The target is the 3-keto-5-aminohexanoate cleavage protein.

Target sequence: MADLAQKVIVTVAPTGSIPTRQDNPQLPITPEEIADETARAYEAGAALVHLHARDPKTGAPTVDPEVYGAYLEKIRARCPIVTQITTGGGAVTLGLGPEERLAAVERFHPESASLNAGSMNFGRRLFPNPPEIMEAFADRFREWGVLPEFEVYDLGMVQNVKHWLIGPGKVKPPFRFSLVMGVMGGIPPLAKHLCVLVDELPAESVWQVIGIGRHQLPLGAVAVGMGGGLRVGFEDNVYLKKGVLAKSNAELVEQAVKIVRAVGKEPATPDEARQILGIKKG

Starting binder sequence: GGLTEEQAADKAEFLVYMLYALDMFFKVHGYDDDEMEELIEVFVDLGDDYELGGAPDTEENRRLRAELREELRQAGREKHAELKAEAAANS

Structure prediction before any mutation:
Amino acid sequence: MADLAQKVIVTVAPTGSIPTRQDNPQLPITPEEIADETARAYEAGAALVHLHARDPKTGAPTVDPEVYGAYLEKIRARCPIVTQITTGGGAVTLGLGPEERLAAVERFHPESASLNAGSMNFGRRLFPNPPEIMEAFADRFREWGVLPEFEVYDLGMVQNVKHWLIGPGKVKPPFRFSLVMGVMGGIPPLAKHLCVLVDELPAESVWQVIGIGRHQLPLGAVAVGMGGGLRVGFEDNVYLKKGVLAKSNAELVEQAVKIVRAVGKEPATPDEARQILGIKKG
Amino acid sequence: GGLTEEQAADKAEFLVYMLYALDMFFKVHGYDDDEMEELIEVFVDLGDDYELGGAPDTEENRRLRAELREELRQAGREKHAELKAEAAANS
């Protein structure tokens, strides 16, 4: 058996909902582009992919289950990466409510889906995630066998998960957390703040950092040293380094893997990530 | 010749990342001298990317890059020495 304690889950988020091809012309949009980029990221060492959907013709954000279905089909044909669907999509950009946000998760029962752990100002727009939405999503994920990944944008959102979901028994360990740092309206991307967030996580947590923009790799290095993982990819950052656009999501994953190996660890395979996260194979 | 105000601010911000990481790796994860040296080099590379990145390959920028890399390396080694001295005093 591989020693899972030395394995780090590297997540790739290839497209998101906010970046455009003006930000980076290599941003994948179509199902074929998403699947090719995901397979290349997997070959570079990513174990989990976090998906937003885009209209294949315009590149605009969508929540259309048919687009997600095409993504999932083409990814599955190319690699065994763990797949995760966002439930934040459309909330800020399209003003959509919880039923539309859940539609693809309800239809496909992916291995994992995000669960945003509180309401916030996402820049100048409201991102609504009150407790009743959090509770409903947790109940539906449990019914469907979908692993929630709690997206935390500030310290109080760790408390939201503990109070509204863990305490009442709506979710089971391991508790999967993404610590998002650098969105205006959320916690600033400072190493001391990452330490505070990690200290507040419940026992049996499996966590990763999501550093926005230029913070992606430096905060990722801090996180790996603290025993966590990292998410990279064009959703959160389109640059390889200051003033230099990344040519692919795989290029960012390669940098993440260099960091992981430099500290004496190895990137988890998708199967190792499933074991770490308690994802039952179908 | 020297860093712009933006470059100096970026360097200061990056130093905080590096010093926090070295502190955590040493105190919490028990990194030995070889592991700490490898980590310092990881952060030297990241700091170069963070501060100067794709800056044009001019004589001035080559000088600034070499100075930055050496400064980060020395700061990392000084922090490591402080951590070792603190640990010895507390043992």
């Amino acid at each position: 058996m591989a020693d899972l304690a030395q394995k780090v889950i590297v997540t790739v988020a290839p497209t998101g909902s906010i970046p455009t091809r003006q930000d980076n012309p290599q941003l994948p949009i179509t199902p074929e582009e998403i699947a090719d980029e995901t397979a290349r990221a997997y070959e570079a060492g990513a174990a989990l992919v976090h998906l937003h959907a885009r209209d294949p013709k315009t590149g605009a954000p969508t929540v259309d289950p048919e687009v997600y279905g095409a993504y999932l089909e083409k990814i599955r044909a190319r690699c065994p990466i763990v797949t995760q669907i966002t439930t934040g999509g459309g909330a800020v950009t399209l003003g959509l409510g919880p039923e539309e946000r859940l539609a693809a998760v309800e239809r496909f029962h992916p291995e994992s889906a995000s669960l945003n752990a509180g309401s916030m100002n996402f820049g100048r727009r409201l991102f609504p995630n009150p407790p009743e939405i959090m509770e409903a999503f947790a109940d539906r994920f449990r019914e469907w066998g979908v692993l929630p990944e709690f997206e935390v944008y500030d310290l109080g959102m760790v408390q939201n998960v503990k109070h509204w979901l863990i305490g009442p028994g709506k979710v089971k360990p391991p508790f999967r957390f993404s610590l998002v740092m650098g969105v205006m309206g959320g916690i600033p991307p400072l190493a001391k703040h990452l330490c505070v967030l990690v200290d507040e996580l419940p026992a049996e947590s499996v966590w990763q950092v999501i550093g926005i923009g230029r913070h992606q790799l430096p905060l990722g290095a801090v996180a790996v040293g603290m025993g966590g993982g990292l998410r990279v990819g064009f959703e959160d950052n389109v640059y390889l380094k200051k003033g230099v656009l990344a040519k692919s999501n795989a290029e960012l994953v390669e940098q993440a893997v260099k960091i992981v190996r430099a500290v004496g660890k190895e990137p988890a395979t998708p199967d190792e990530a499933r074991q770490i996260l308690g994802i039952k194979k179908g | 010749g020297g860093l712009t105000e933006e470059q100096a601010a970026d360097k200061a911000e990056f130093l905080v990342y590096m010093l926090y990481a070295l502190d955590m790796f040493f105190k919490v994860h028990g990194y030995d001298d070889d592991e700490m040296e490898e980590l310092i080099e990881v952060f030297v590379d990241l700091g170069d990317d963070y501060e100067l990145g794709g800056a044009p390959d001019t004589e001035e920028n080559r000088r600034l890059r070499a100075e930055l890399r050496e400064e980060l390396r020395q700061a990392g080694r000084e922090k490591h020495a402080e951590l070792k001295a603190e640990a010895a005093a507390n043992s």

All structures and effects described here are computational predictions, not measurements.

If Gly53 to Asn is applied to the starting binder, which serves as the first reference, predicted binding drops sharply. Gly53 lies in a loop that grazes target Lys241 and Lys242, and with asparagine there the binder cannot be placed reliably on the target. The loop may need the small size of glycine, or the backbone angles it permits.

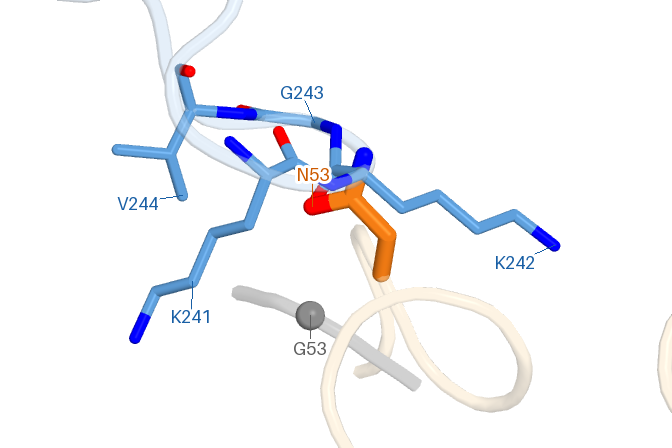
Gly53 to Asn, laid onto the reference pose near target Lys241, Lys242, Gly243 and Val244, with the old side chain gray, the new one orange and target residues blue. These views use one predicted model apiece and draw its polar contacts as dashes; the text goes by what most predictions agree on, which may be fewer bonds.

For the Glu13 to Asp variant, predicted affinity stays about level, and the reference is unchanged. Glu13, on the binder's first helix, forms a salt bridge with target Arg214, which the shorter aspartate scarcely reaches. Meanwhile binder Tyr17 gains packing against target Ala191. Either this bridge contributes little or the new packing offsets its loss.

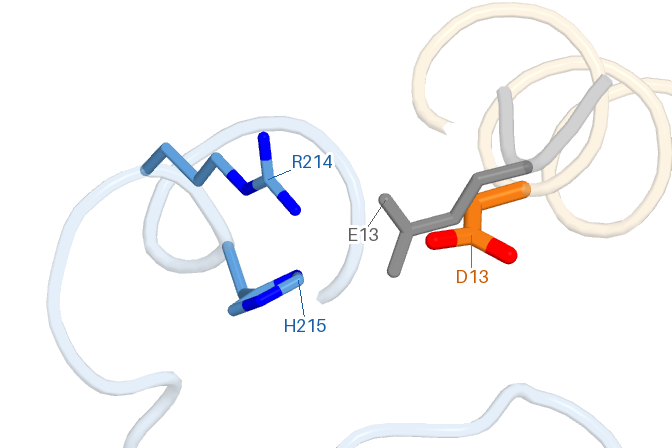
Glu13 to Asp, with target Arg214 and His215.

Under the Asp49 to Glu substitution, the modelled interaction is strongly disfavoured. Asp49, on the second helix, rests against target Lys241 and makes a backbone-to-backbone hydrogen bond with Lys242. The glutamate variant yields no dependable bound pose. Since the charge is conserved, the extra methylene is the likely difficulty, perhaps disturbing the close approach of the two backbones.

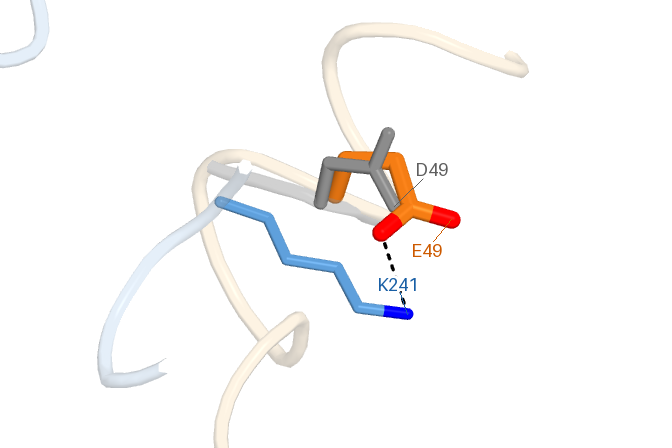
Asp49 to Glu, with target Lys241.

After Phe14 to Arg, computed affinity is far lower. The phenylalanine ring projects from the first helix onto target Pro218, whereas the arginine variant has no reliably predicted binding mode. A flexible, charged side chain is probably a poor partner for the nonpolar proline ring.

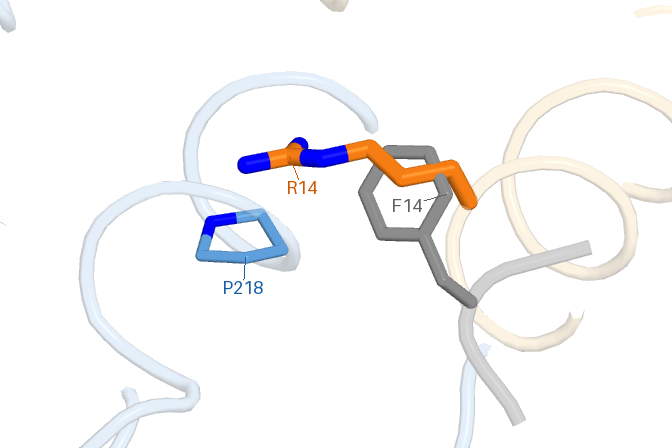
Phe14 to Arg, with target Pro218.

The predicted effect of Glu51 to Val is stronger binding, and this variant becomes the reference. Glu51, on the second helix, hydrogen bonds through its backbone to target Lys242. Valine only brushes that lysine, and binder Leu46 also loses its packing on target Ile259. These losses do not explain the improvement.

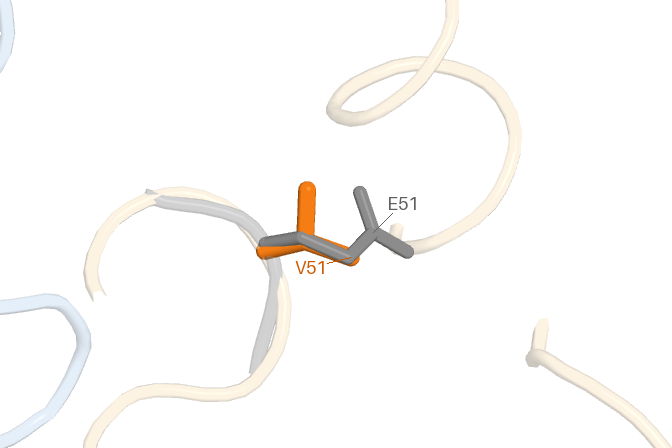
Glu51 to Val, with no target residue near enough to be drawn.

The Glu35 to Gln variant looks, in the model, like a better binder than the reference and replaces it. Neither side chain at this second-helix position keeps a steady contact with the target. Removing a negative charge from an acidic stretch of the binder might ease internal repulsion, but the contacts offer no explanation.

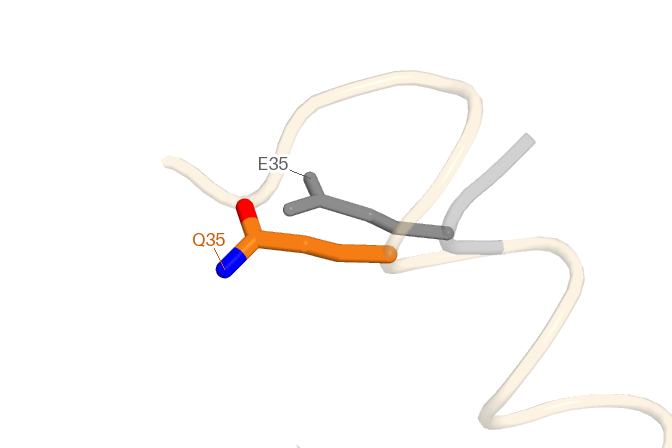
Glu35 to Gln, with no target residue within drawing range.

If Ala21 to Met is introduced, binding is expected to fall steeply. Ala21, on the first helix, sits against target Val222, and methionine reaches both Val222 and Ala221. The added contact is evidently no advantage. Alanine probably already fills the space between the helices, so that a longer side chain strains their fit.

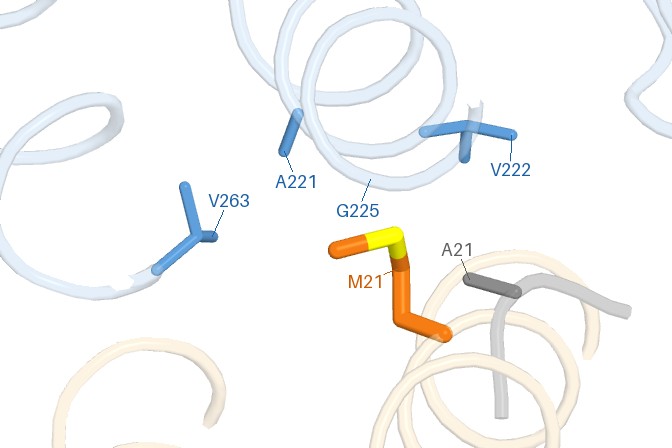
Ala21 to Met, with target Ala221, Val222, Gly225 and Val263.

For the Tyr50 to Leu variant, computed affinity falls far below that of the reference. From the second helix, Tyr50 hydrogen bonds to target Arg214 and lies against both Arg214 and Pro218. Leucine retains only the packing on Arg214. The position appears to need the reach of an aromatic ring, a polar tip, or both, though this substitution cannot separate them.

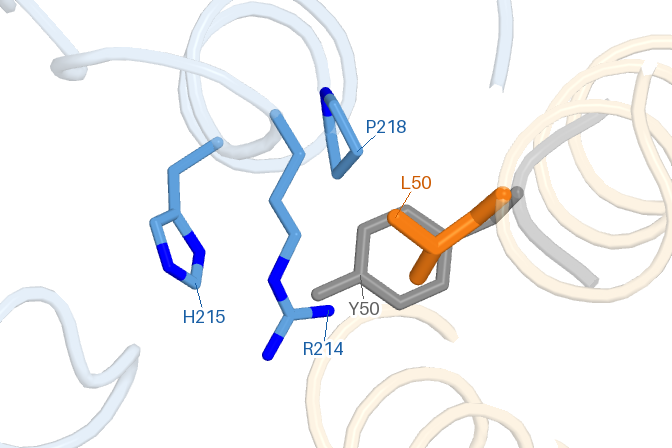
Tyr50 to Leu, with target Arg214, His215 and Pro218.

With Gly54 to Asp, interaction with the target is predicted to be heavily disfavoured. This loop residue keeps its backbone hydrogen bond to the backbone of target Lys242 and adds contact with Gly243, while binder Asp49 gains a salt bridge to target Lys241. The contacts alone would therefore suggest a gain. As at position 53, the cost may lie in a loop conformation that suits glycine.

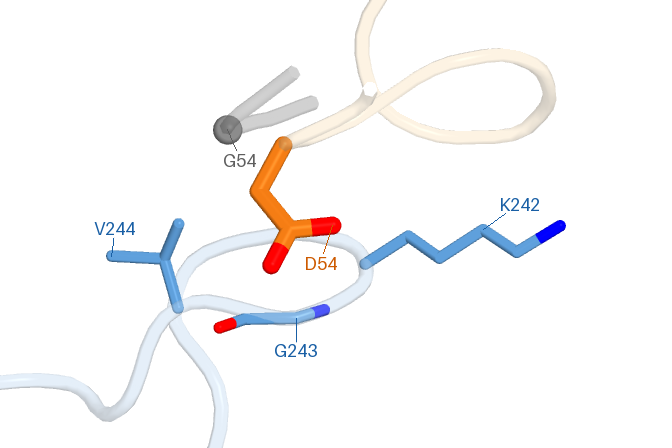
Gly54 to Asp, with target Lys242, Gly243 and Val244.

After Phe14 to Tyr, modelled affinity is lower. Although tyrosine adds only a hydroxyl, it loses the packing on target Pro218 and finds no lasting contact in its place. Together with the arginine variant, this suggests that the site tolerates polar groups poorly, even on an aromatic ring.

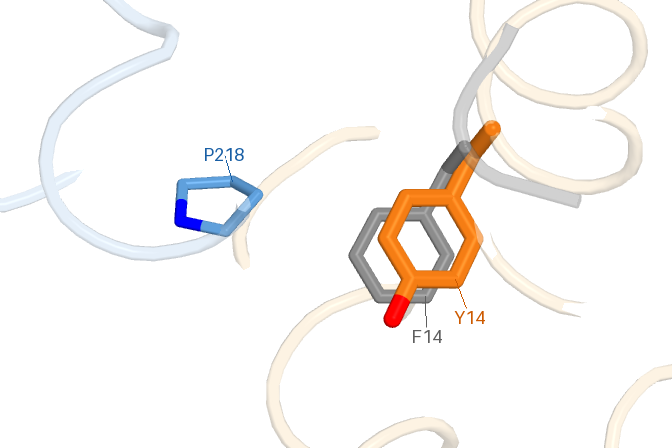
Phe14 to Tyr, with target Pro218.

The expected effect of Tyr31 to Leu is that binding gets stronger, and the substitution is carried forward. In the reference, Tyr31 sits in the loop between the first two helices and lightly touches target Gly225 and Val263; leucine grazes only Val263. Nearby, binder Phe25 gains packing on target Val224, and binder His29 gains a hydrogen bond to the Val224 backbone. The smaller residue may help by letting its neighbours settle closer to the target.

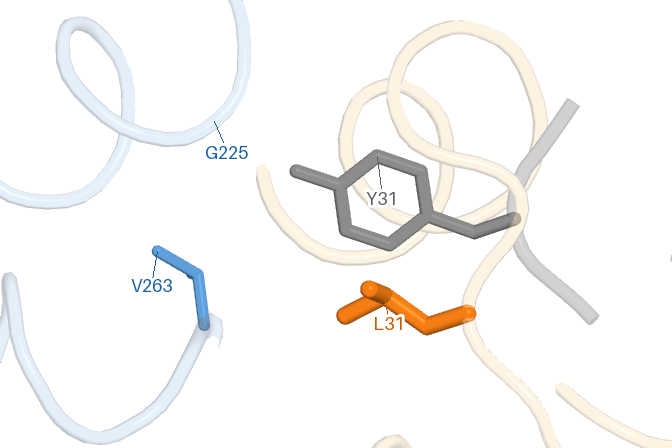
Tyr31 to Leu, with target Gly225 and Val263.

The Leu39 to Val variant looks like a worse binder than the reference in the prediction. Leu39, on the second helix, makes only glancing contact with target Ala262 and Val263. Valine packs against Ala262, but binder Phe25 loses its contact with target Val224. That loss, or the lower helix propensity of a β-branched residue, may outweigh the local gain.

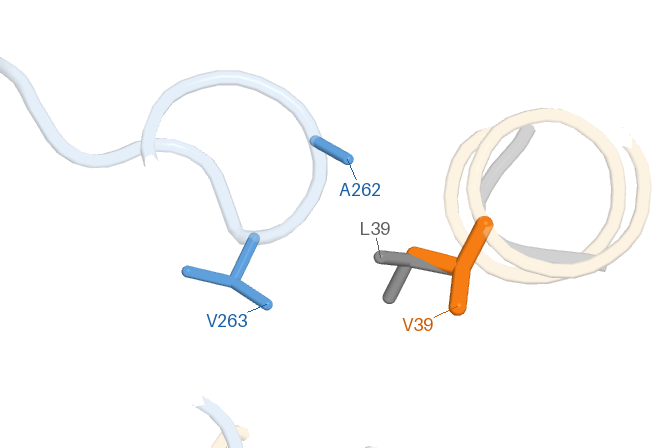
Leu39 to Val, with target Ala262 and Val263.

If Phe25 to Ser is applied, predicted binding goes up, giving a new reference. Phe25, on the first helix, covers target Val224, Gly225 and Val263, while serine only skims the last two. Binder Val28 now meets target Met226 and binder His29 meets target Lys265, although a salt bridge between binder Asp45 and target Lys258 is lost. Removing the bulky ring plausibly allows the end of this helix to seat better.

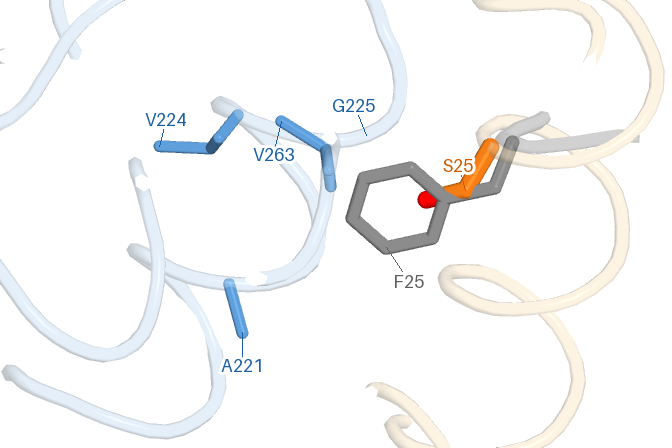
Phe25 to Ser, with target Ala221, Val224, Gly225 and Val263.

For the Ser25 to Asn variant, predicted affinity falls sharply. Asparagine contacts target Gly225 and Val263 more fully than serine does, but binder Val28 parts from target Met226, and binder His29 from target Val263 and Lys265. This again suggests that a larger residue at position 25 packs at its neighbours' expense. Partial burial of the polar amide may add a further penalty.

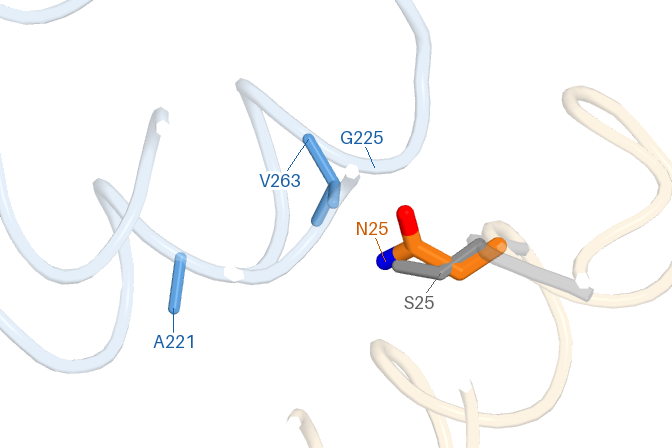
Ser25 to Asn, with target Ala221, Gly225 and Val263.

Under the Phe14 to Leu substitution, the computed interaction is essentially unaffected, and the reference keeps phenylalanine. Leucine preserves the packing on target Pro218. Binder Met24 loses contact with target Gly225, and binder Leu46 with target Ile259, at no evident net cost. Set beside arginine and tyrosine, leucine implies that nonpolar character matters more here than aromaticity.

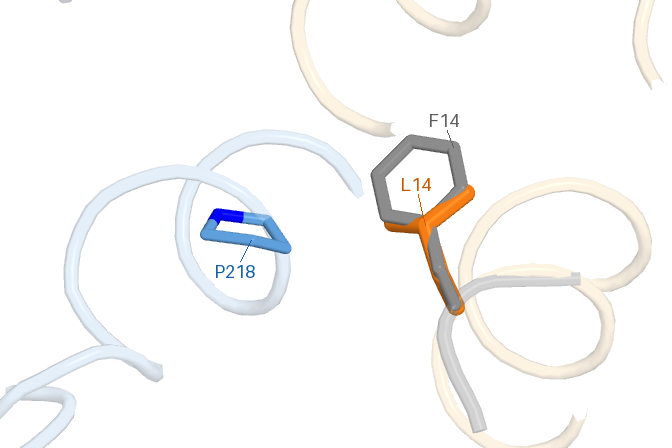
Phe14 to Leu, with target Pro218.

The best design overall combines Glu51 to Val, Glu35 to Gln, Tyr31 to Leu and Phe25 to Ser. It is predicted to bind far better than the starting binder, and its interface is modelled with confidence.

Final binder sequence: GGLTEEQAADKAEFLVYMLYALDMSFKVHGLDDDQMEELIEVFVDLGDDYVLGGAPDTEENRRLRAELREELRQAGREKHAELKAEAAANS

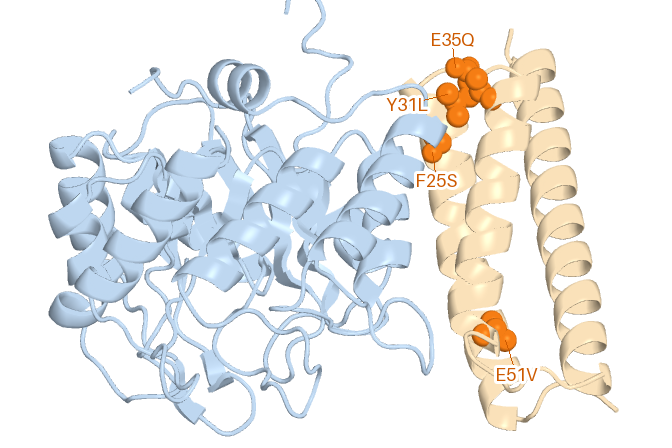
The final complex, with the target pale blue, the binder pale orange and the side chains that differ from the start as orange spheres.

Against this target, the predictions favour two binder helices presenting a largely nonpolar face to the target helix that carries Pro218, Val222 and Met226. Binder position 14 needs a hydrophobic side chain on Pro218, either phenylalanine or leucine. Position 21 suits a small alanine against Val222, and position 50 a tyrosine that engages both Pro218 and Arg214. In the final model, binder Tyr17 also hydrogen bonds to target His215 and the Pro189 backbone, and binder Tyr20, Met24, Val42, Phe43 and Leu46 extend the packing, though no variant tests these positions.

At one end of the interface, the predictions favour serine at binder position 25 and leucine at 31 over aromatic residues, apparently leaving Val28 and His29 free to reach the target around Val224, Gly225 and Met226. Leucine is preferred to valine at binder position 39. At the other end, binder Glu6, Asp10 and Glu13 supply acidic partners for the basic patch formed by target Arg214 and Lys242, with aspartate tolerated at 13. Binder Asp49 and Gly54 hold the Lys242 backbone and, like Gly53, are best retained. Gln35 and Val51 are favoured in the binder for reasons the contacts leave open.

The changes to avoid, by these predictions, are polar or charged groups at binder position 14, added bulk at 21 or 25, a longer acid at 49, loss of the tyrosine at 50, and replacement of the glycines at 53 and 54. Several disfavoured substitutions gain contacts at their own position, so each side chain is best judged by its effect on the whole interface.